User: The target is a DUF3467 domain-containing protein from Microbacteriaceae, and the binder is an 89-residue minibinder.

Target: MTDEAGAPPIAVTVPPKQEVGSFADFAGIWHTPNTFVLDFLSLTSPGPQQQLDEDGDVVGAMPARVAARVRVPAEQVFQLIAALQQQADQWLEETGRSEPPESWLPHR

Starting design: SILMVDFQLDYRLGGHNHSFILPFFFPEEKVEEFYRIVDRYQAALRRVDEEDPGNDRAVRRLLLNFFVEAFILMGGDYREKLQEWLRSQ

This is the structural model for those sequences.
């Protein structure tokens, strides 16, 4: 029988360079068979730019950098979804809303 | 008034399925046109995956063209539009 009351709490530290965190404009989500990858991206230009490829052809690009990449084990992604939903529900209640504005829901 | 308008695009790139999410900022009268752009590019991305799987160059071109059309419709610098929306809240 495990004594849960005696287990130490998780000790969390925030490195000083990360106290503010990273700003992200974009999110891209993808997965491998065993992990989900959450890319949080920042734009590095005001909009699309022209570039040259290796052959010298003009191509376009949307310059961005990965501000943060987080890998989540596939077994844990559903817990992450539930936690995000719970926080969103609490935020709606605290702001006096029953639902988000329609335009905030992703159009697909 | 200016709205924050979100969308999702799903596509296959580099052997992986991706979901991409970015809010844009539009006055109400432009929202339906933006949704039509999203629908058109989602259909085109799906077609590449069905008819020419693994064609990453075509997928990248479609994604770029989507951003070009969306930014033209939004009419400005992304961060400036975000700040305009924040001031209107």
């Amino acid at each position: 029988m495990t004594d849960e009351a005696g287990a130490p709490p998780i000790a969390v530290t925030v490195p000083p360079k990360q106290e503010v965190g990273s700003f992200a404009d974009f999110a891209g989500i993808w997965h491998t068979p065993n992990t989900f990858v959450l890319d949080f991206l920042s734009l590095t230009s005001p909009g699309p730019q022209q570039q040259l490829d290796e052959d010298g052809d003009v191509v376009g690009a949307m310059p961005a950098r990965v501000a943060a990449r987080v890998r989540v084990p596939a077994e844990q992604v559903f817990q992450l979804i539930a936690a995000l939903q719970q926080q969103a529900d609490q935020w709606l209640e605290e702001t006096g809303r029953s639902e988000p504005p329609e335009s905030w829901l992703p159009h697909r | 008034s200016i709205l924050m308008v979100d969308f999702q695009l799903d596509y296959r790139l580099g052997g992986h399925n991706h979901s991409f999410i970015l809010p844009f900022f539009f006055p109400e009268e432009k929202v339906e046109e933006f949704y039509r752009i999203v629908d058109r590019y989602q259909a085109a991305l799906r077609r590449v995956d069905e008819e020419d799987p693994g064609n990453d160059r075509a997928v990248r071109r479609l994604l770029l063209n989507f951003f070009v059309e969306a930014f033209i419709l939004m009419g400005g610098d992304y961060r400036e539009k975000l700040q305009e929306w924040l001031r209107s809240q």

How does the design sit on the target?

Model: Its first strand makes backbone hydrogen bonds with target Ser103 and His107, and its second pairs with target Ala27 and Ile29. The first helix also meets target His107, the second covers target Pro48 and Met62, and the third reaches target Asp25. Every structure and outcome here is computed rather than measured. Residues belong to the binder unless marked as the target's.

User: What does Y35L, in the first helix, do in the opening round?

Model: It gives a poorer predicted binder. Tyr35 rests against target His107, and leucine may be a poor stand-in for that ring, but the variant cannot be placed reliably. The start remains the working design.

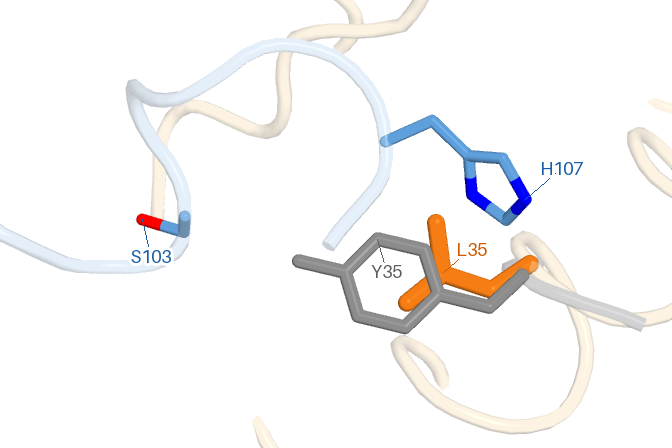
Y35L near target Ser103 and His107, with the old side chain gray, the new one orange and target residues blue. Only one of the repeated predictions is pictured each time, with dashes for its possible hydrogen bonds; only those that persist from model to model count as bonds in the text.

User: What about S19M/D39L?

Model: Predicted affinity is lower. Ser19 pairs its backbone with target Ile29, and Asp39 hydrogen-bonds to target His107. The variant's binding mode is uncertain, and neither substitution can be blamed alone.

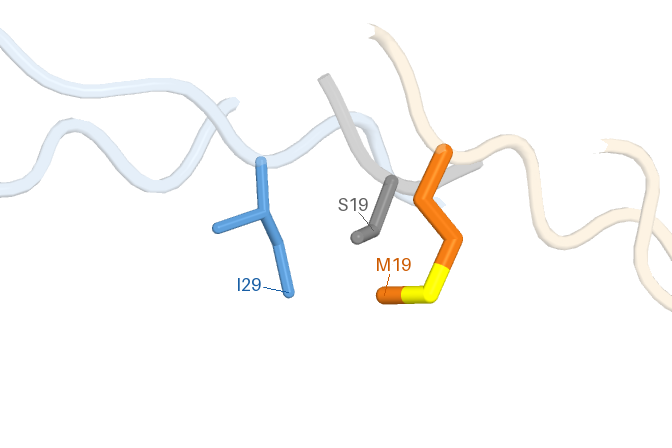
S19M beside target Ile29.

User: And F67P, in the second helix?

Model: Predicted binding is about the same. Proline keeps phenylalanine's contact with target Met62, while Arg61 gains a salt bridge to target Asp53 and Trp85 reaches target Trp104. Proline usually strains a helix, though no net cost shows here. Level results like this are not carried forward.

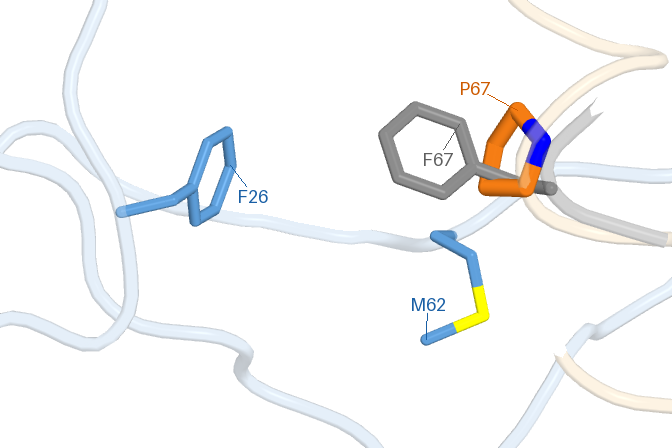
F67P with target Phe26 and Met62.

User: How does L64R/D77E fare?

Model: The pair is a predicted loss. Leu64 lies against target Gly60 and Ala61, and Asp77, in a loop, touches target Pro46. With no dependable placement afterward, the contacts cannot say which change is responsible.

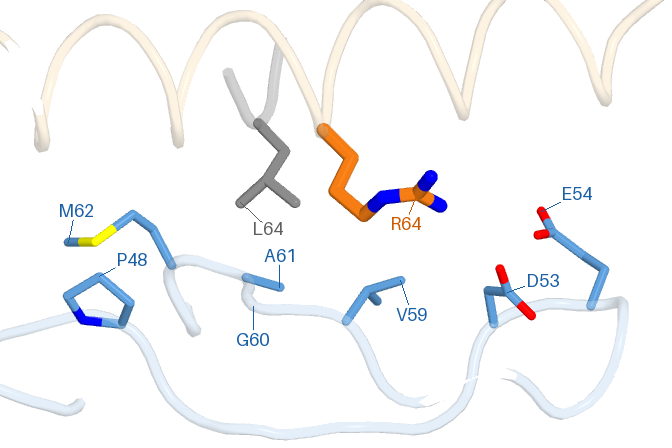
L64R near target Val59, Gly60, Ala61 and Met62.

User: What does F20Y do on the second strand?

Model: It leaves predicted affinity essentially unchanged. The ring stays on target Phe26 and also reaches target Gly28 and Leu41, so wider contact need not mean a better prediction.

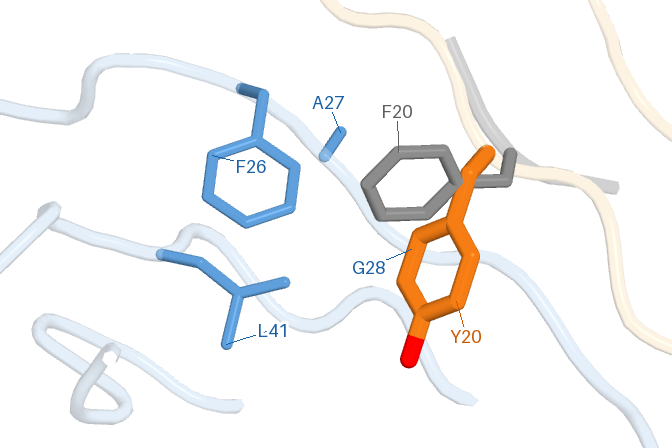
F20Y among target Phe26, Ala27, Gly28 and Leu41.

User: And Y78W, in the third helix?

Model: It is computed to be neutral. Either aromatic side chain lies against target Asp25 and Leu43. A backbone hydrogen bond to target Pro46 appears, while Leu22 loses touch with target Asp25.

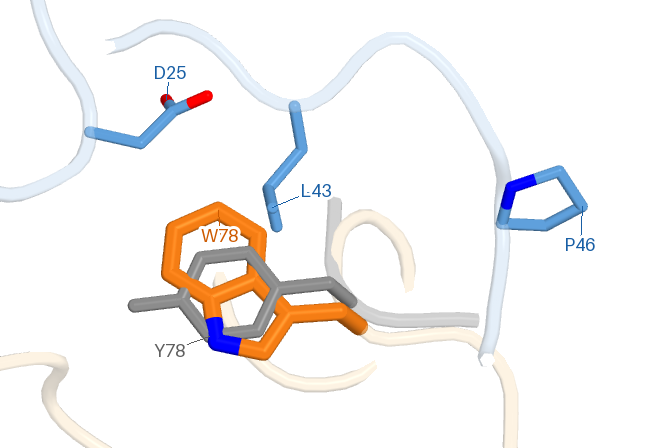
Y78W with target Asp25, Leu43 and Pro46.

User: What happens with I21K?

Model: The modelled interaction gets much weaker. Ile21 pairs its backbone with target Ala27, and the lysine variant has no trustworthy bound arrangement. Replacing a branched, strand-favoring hydrophobe with a flexible, charged residue may undermine that pairing.

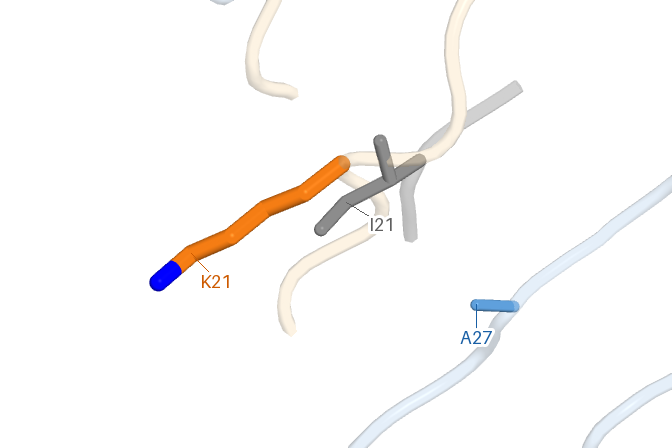
I21K beside target Ala27, with the variant laid onto the earlier design's pose.

User: And D39I?

Model: It is computed to be unfavorable. Isoleucine's side chain cannot hydrogen-bond to target His107 as aspartate's can. That is a plausible cause, although the variant's own contacts are unresolved.

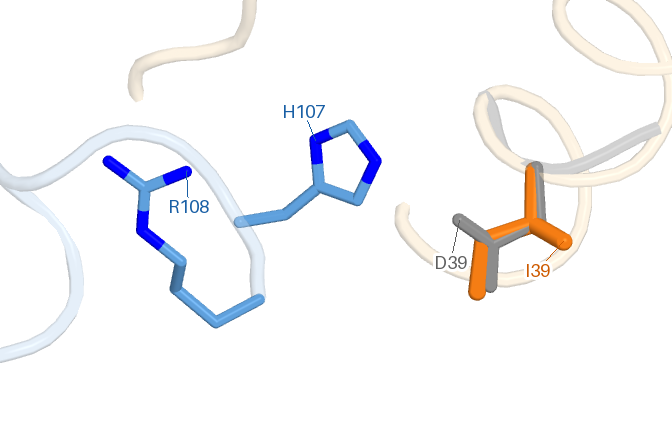
D39I near target His107 and Arg108.

User: What comes of L22G, on the second strand?

Model: A large predicted gain, and this becomes the working design. Leu22 presses against target Asp25 and Phe26, which glycine only grazes. Yet Phe7 now reaches target Phe26, Phe20 meets target Leu41, and Ile21 settles against target Ala27. Removing the side chain probably lets its neighbors seat more closely.

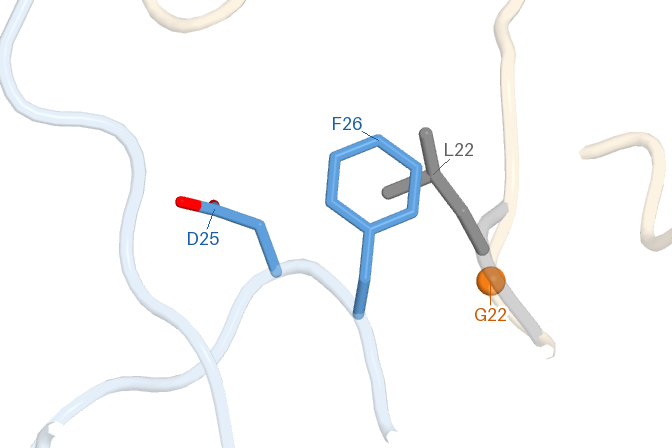
L22G beside target Asp25 and Phe26.

User: How does I21S compare with that design?

Model: It is a far poorer predicted binder. Ile21 both touches and hydrogen-bonds to target Ala27, whereas serine holds no lasting contact. Tyr78 and Trp85 lose contacts too. Together with the lysine result, this suggests that the backbone pairing relies on a hydrophobic side chain.

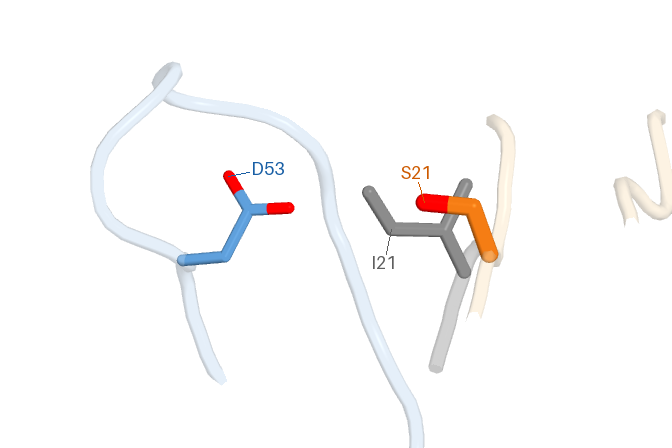
I21S with target Asp53, the old binder laid onto the new pose.

User: And F7W, on the first strand?

Model: Predicted affinity holds steady. Both rings lean on target Phe26, and the larger finds no additional partner. Tyr78 loses its backbone bond to target Pro46 without evident cost.

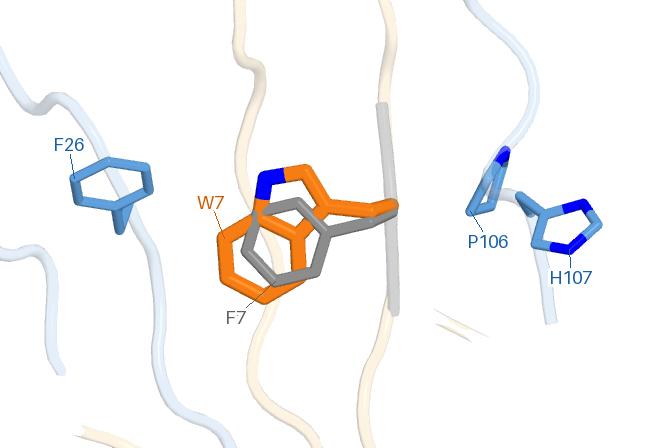
F7W with target Phe26, Pro106 and His107.

User: What does G22H do?

Model: It brings a large predicted loss. Histidine makes fuller contact with target Phe26 than glycine does, but Phe7 and Phe24 come off that ring, and Ile21 no longer nestles against target Ala27. One side chain appears to crowd out its neighbors.

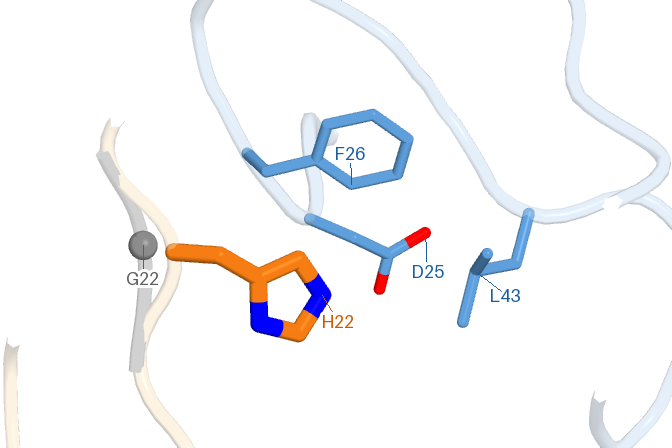
G22H near target Asp25, Phe26 and Leu43.

User: What about D6A, on the first strand?

Model: Predicted affinity is higher, so D6A joins L22G in the working design. Alanine keeps the backbone bonds to target Ser103 and His107 and the contact with target Trp104. It also touches target Pro106, while His16 reaches target Thr32. A methyl group likely suits these ring surfaces better than a charged carboxylate.

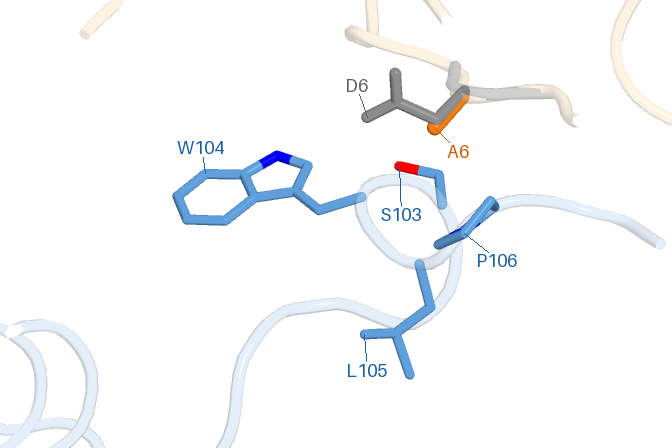
D6A alongside target Ser103, Trp104, Leu105 and Pro106.

User: How does the round with F20L go?

Model: The modelled interaction is about as strong as before, and the working design keeps Phe20. Its ring touches target Phe26, Ala27 and Leu41, which leucine merely brushes, so that packing seems dispensable.

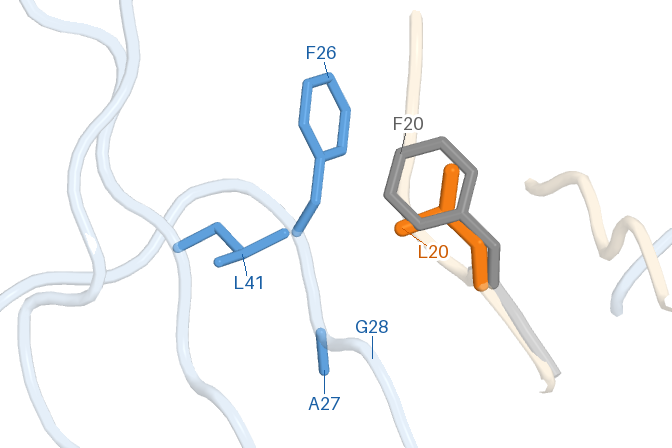
F20L among target Phe26, Ala27, Gly28 and Leu41.

User: And M4I/I21V?

Model: Together they make no appreciable predicted difference. Ile4 retains methionine's backbone bond to target Ser103 and contact with target Trp104, and Val21 retains the pairing and packing with target Ala27. Both substitutions preserve hydrophobic character, which may explain the tolerance.

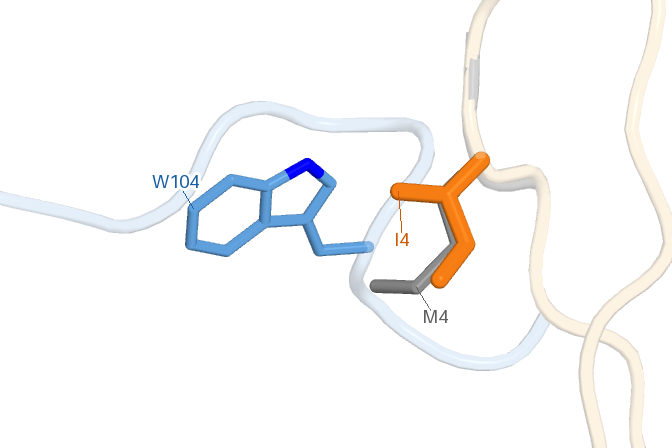
M4I beside target Trp104.

User: What does L82R do in the third helix?

Model: Predicted binding stays level. Leucine's contact with target Phe23 gives way to a salt bridge with target Asp25. Asp39 also gains a bridge to target Arg108, but Ala6 and Gln8 lose their backbone bonds to target His107. These changes may cancel out.

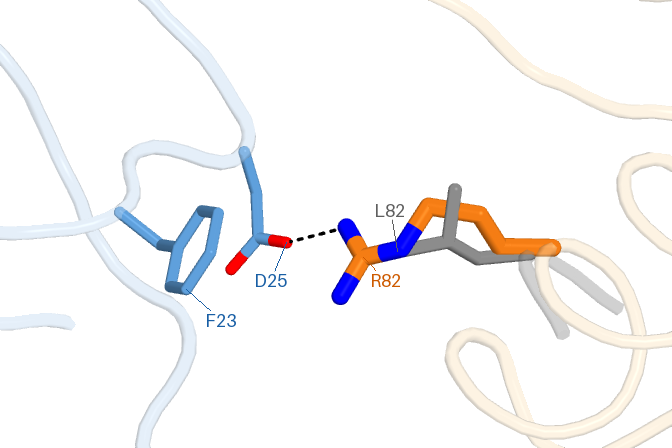
L82R with target Phe23 and Asp25.

User: And G22F?

Model: The modelled interaction gets weaker. Phenylalanine reaches target Phe26 and Leu43, but Phe7 leaves target Phe26 and Ile21 loses its packing against target Ala27. Crowding again seems likely, though the penalty is milder than with histidine, so size is not the whole explanation.

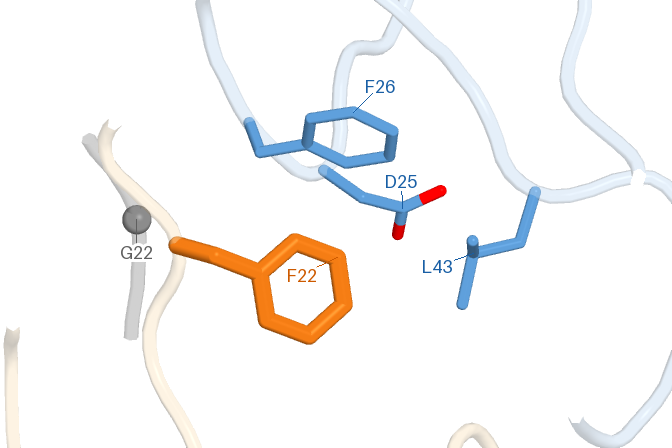
G22F near target Asp25, Phe26 and Leu43.

User: What is the result of M4T/D39Y?

Model: That variant is a poorer predicted binder. Thr4 keeps the backbone bond to target Ser103 but loses methionine's contact with target Trp104. Tyr39 still touches and hydrogen-bonds to target His107, while Ala6 and Gln8 lose their backbone bonds to it. Either substitution could be responsible.

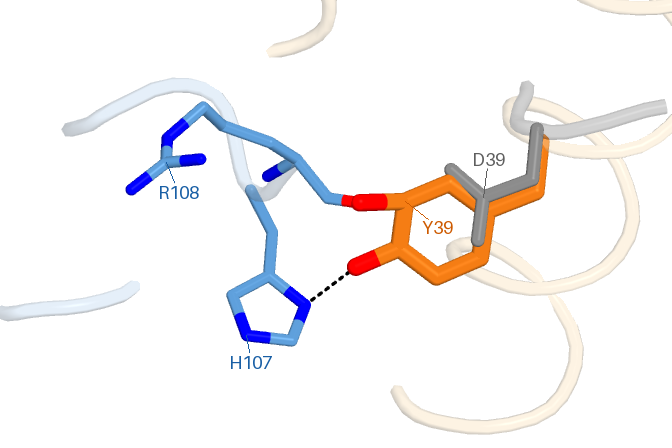
D39Y near target His107 and Arg108.

User: How does F20L/L64R fare?

Model: It is a better predicted binder, and both substitutions are carried forward. Leu20 again only skims the surface that Phe20 covers. Arg64 keeps leucine's contacts with target Gly60 and Ala61 and adds target Val59, while Arg57 gains a salt bridge to target Glu54.

Since F20L alone is neutral, the predicted gain points to Arg64, by itself or in concert with Leu20. A long, positive side chain may suit this acidic neighborhood. The predicted loss with L64R/D77E could then reflect Glu77 or the different background.

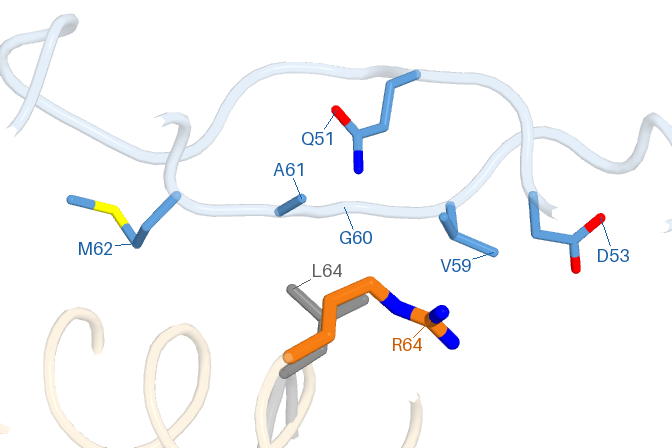
L64R near target Asp53, Val59, Gly60 and Ala61.

User: Which design comes out best overall?

Model: The one carrying D6A/F20L/L22G/L64R, a far better predicted binder than the start, with a confidently modelled interface.

Final design: SILMVAFQLDYRLGGHNHSLIGPFFFPEEKVEEFYRIVDRYQAALRRVDEEDPGNDRAVRRLLRNFFVEAFILMGGDYREKLQEWLRSQ

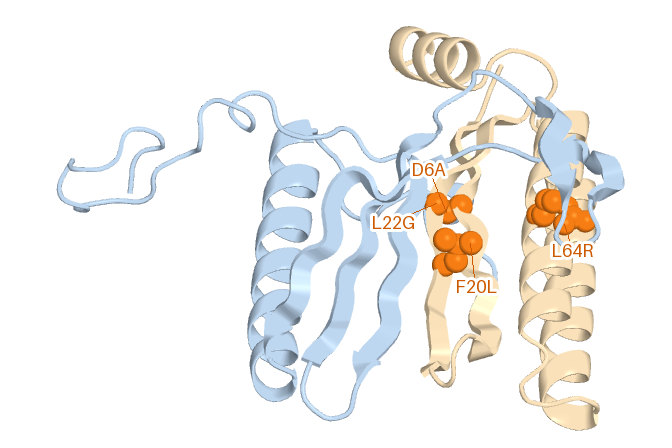
The whole final complex, with the target pale blue, the binder pale orange and side chains that differ from the start as orange spheres.

User: What does this target want from a binder?

Model: The predictions favor two strands held by backbone hydrogen bonds: binder positions 4, 6 and 8 along target Ser103 to His107, and positions 19 and 21 against target Ile29 and Ala27. They prefer alanine to aspartate at 6, a branched hydrophobe at 21, and above all glycine at 22, which appears to leave room for Phe7 and Phe24 around target Phe26. A hydrophobic residue at 4 maintains contact with target Trp104.

On the helices, they favor Tyr35 and a hydrogen-bonding Asp39 against target His107, and Arg64 beside target Val59 to Ala61, at least alongside Leu20. Phe71, Tyr78 and Arg79 also line the interface, though only Tyr78 among them is varied.

The predictions argue against lysine or serine at 21, bulky side chains at 22, leucine at 35 and isoleucine at 39. Enlarging the aromatic residues at 7, 20 or 78 brings no predicted benefit.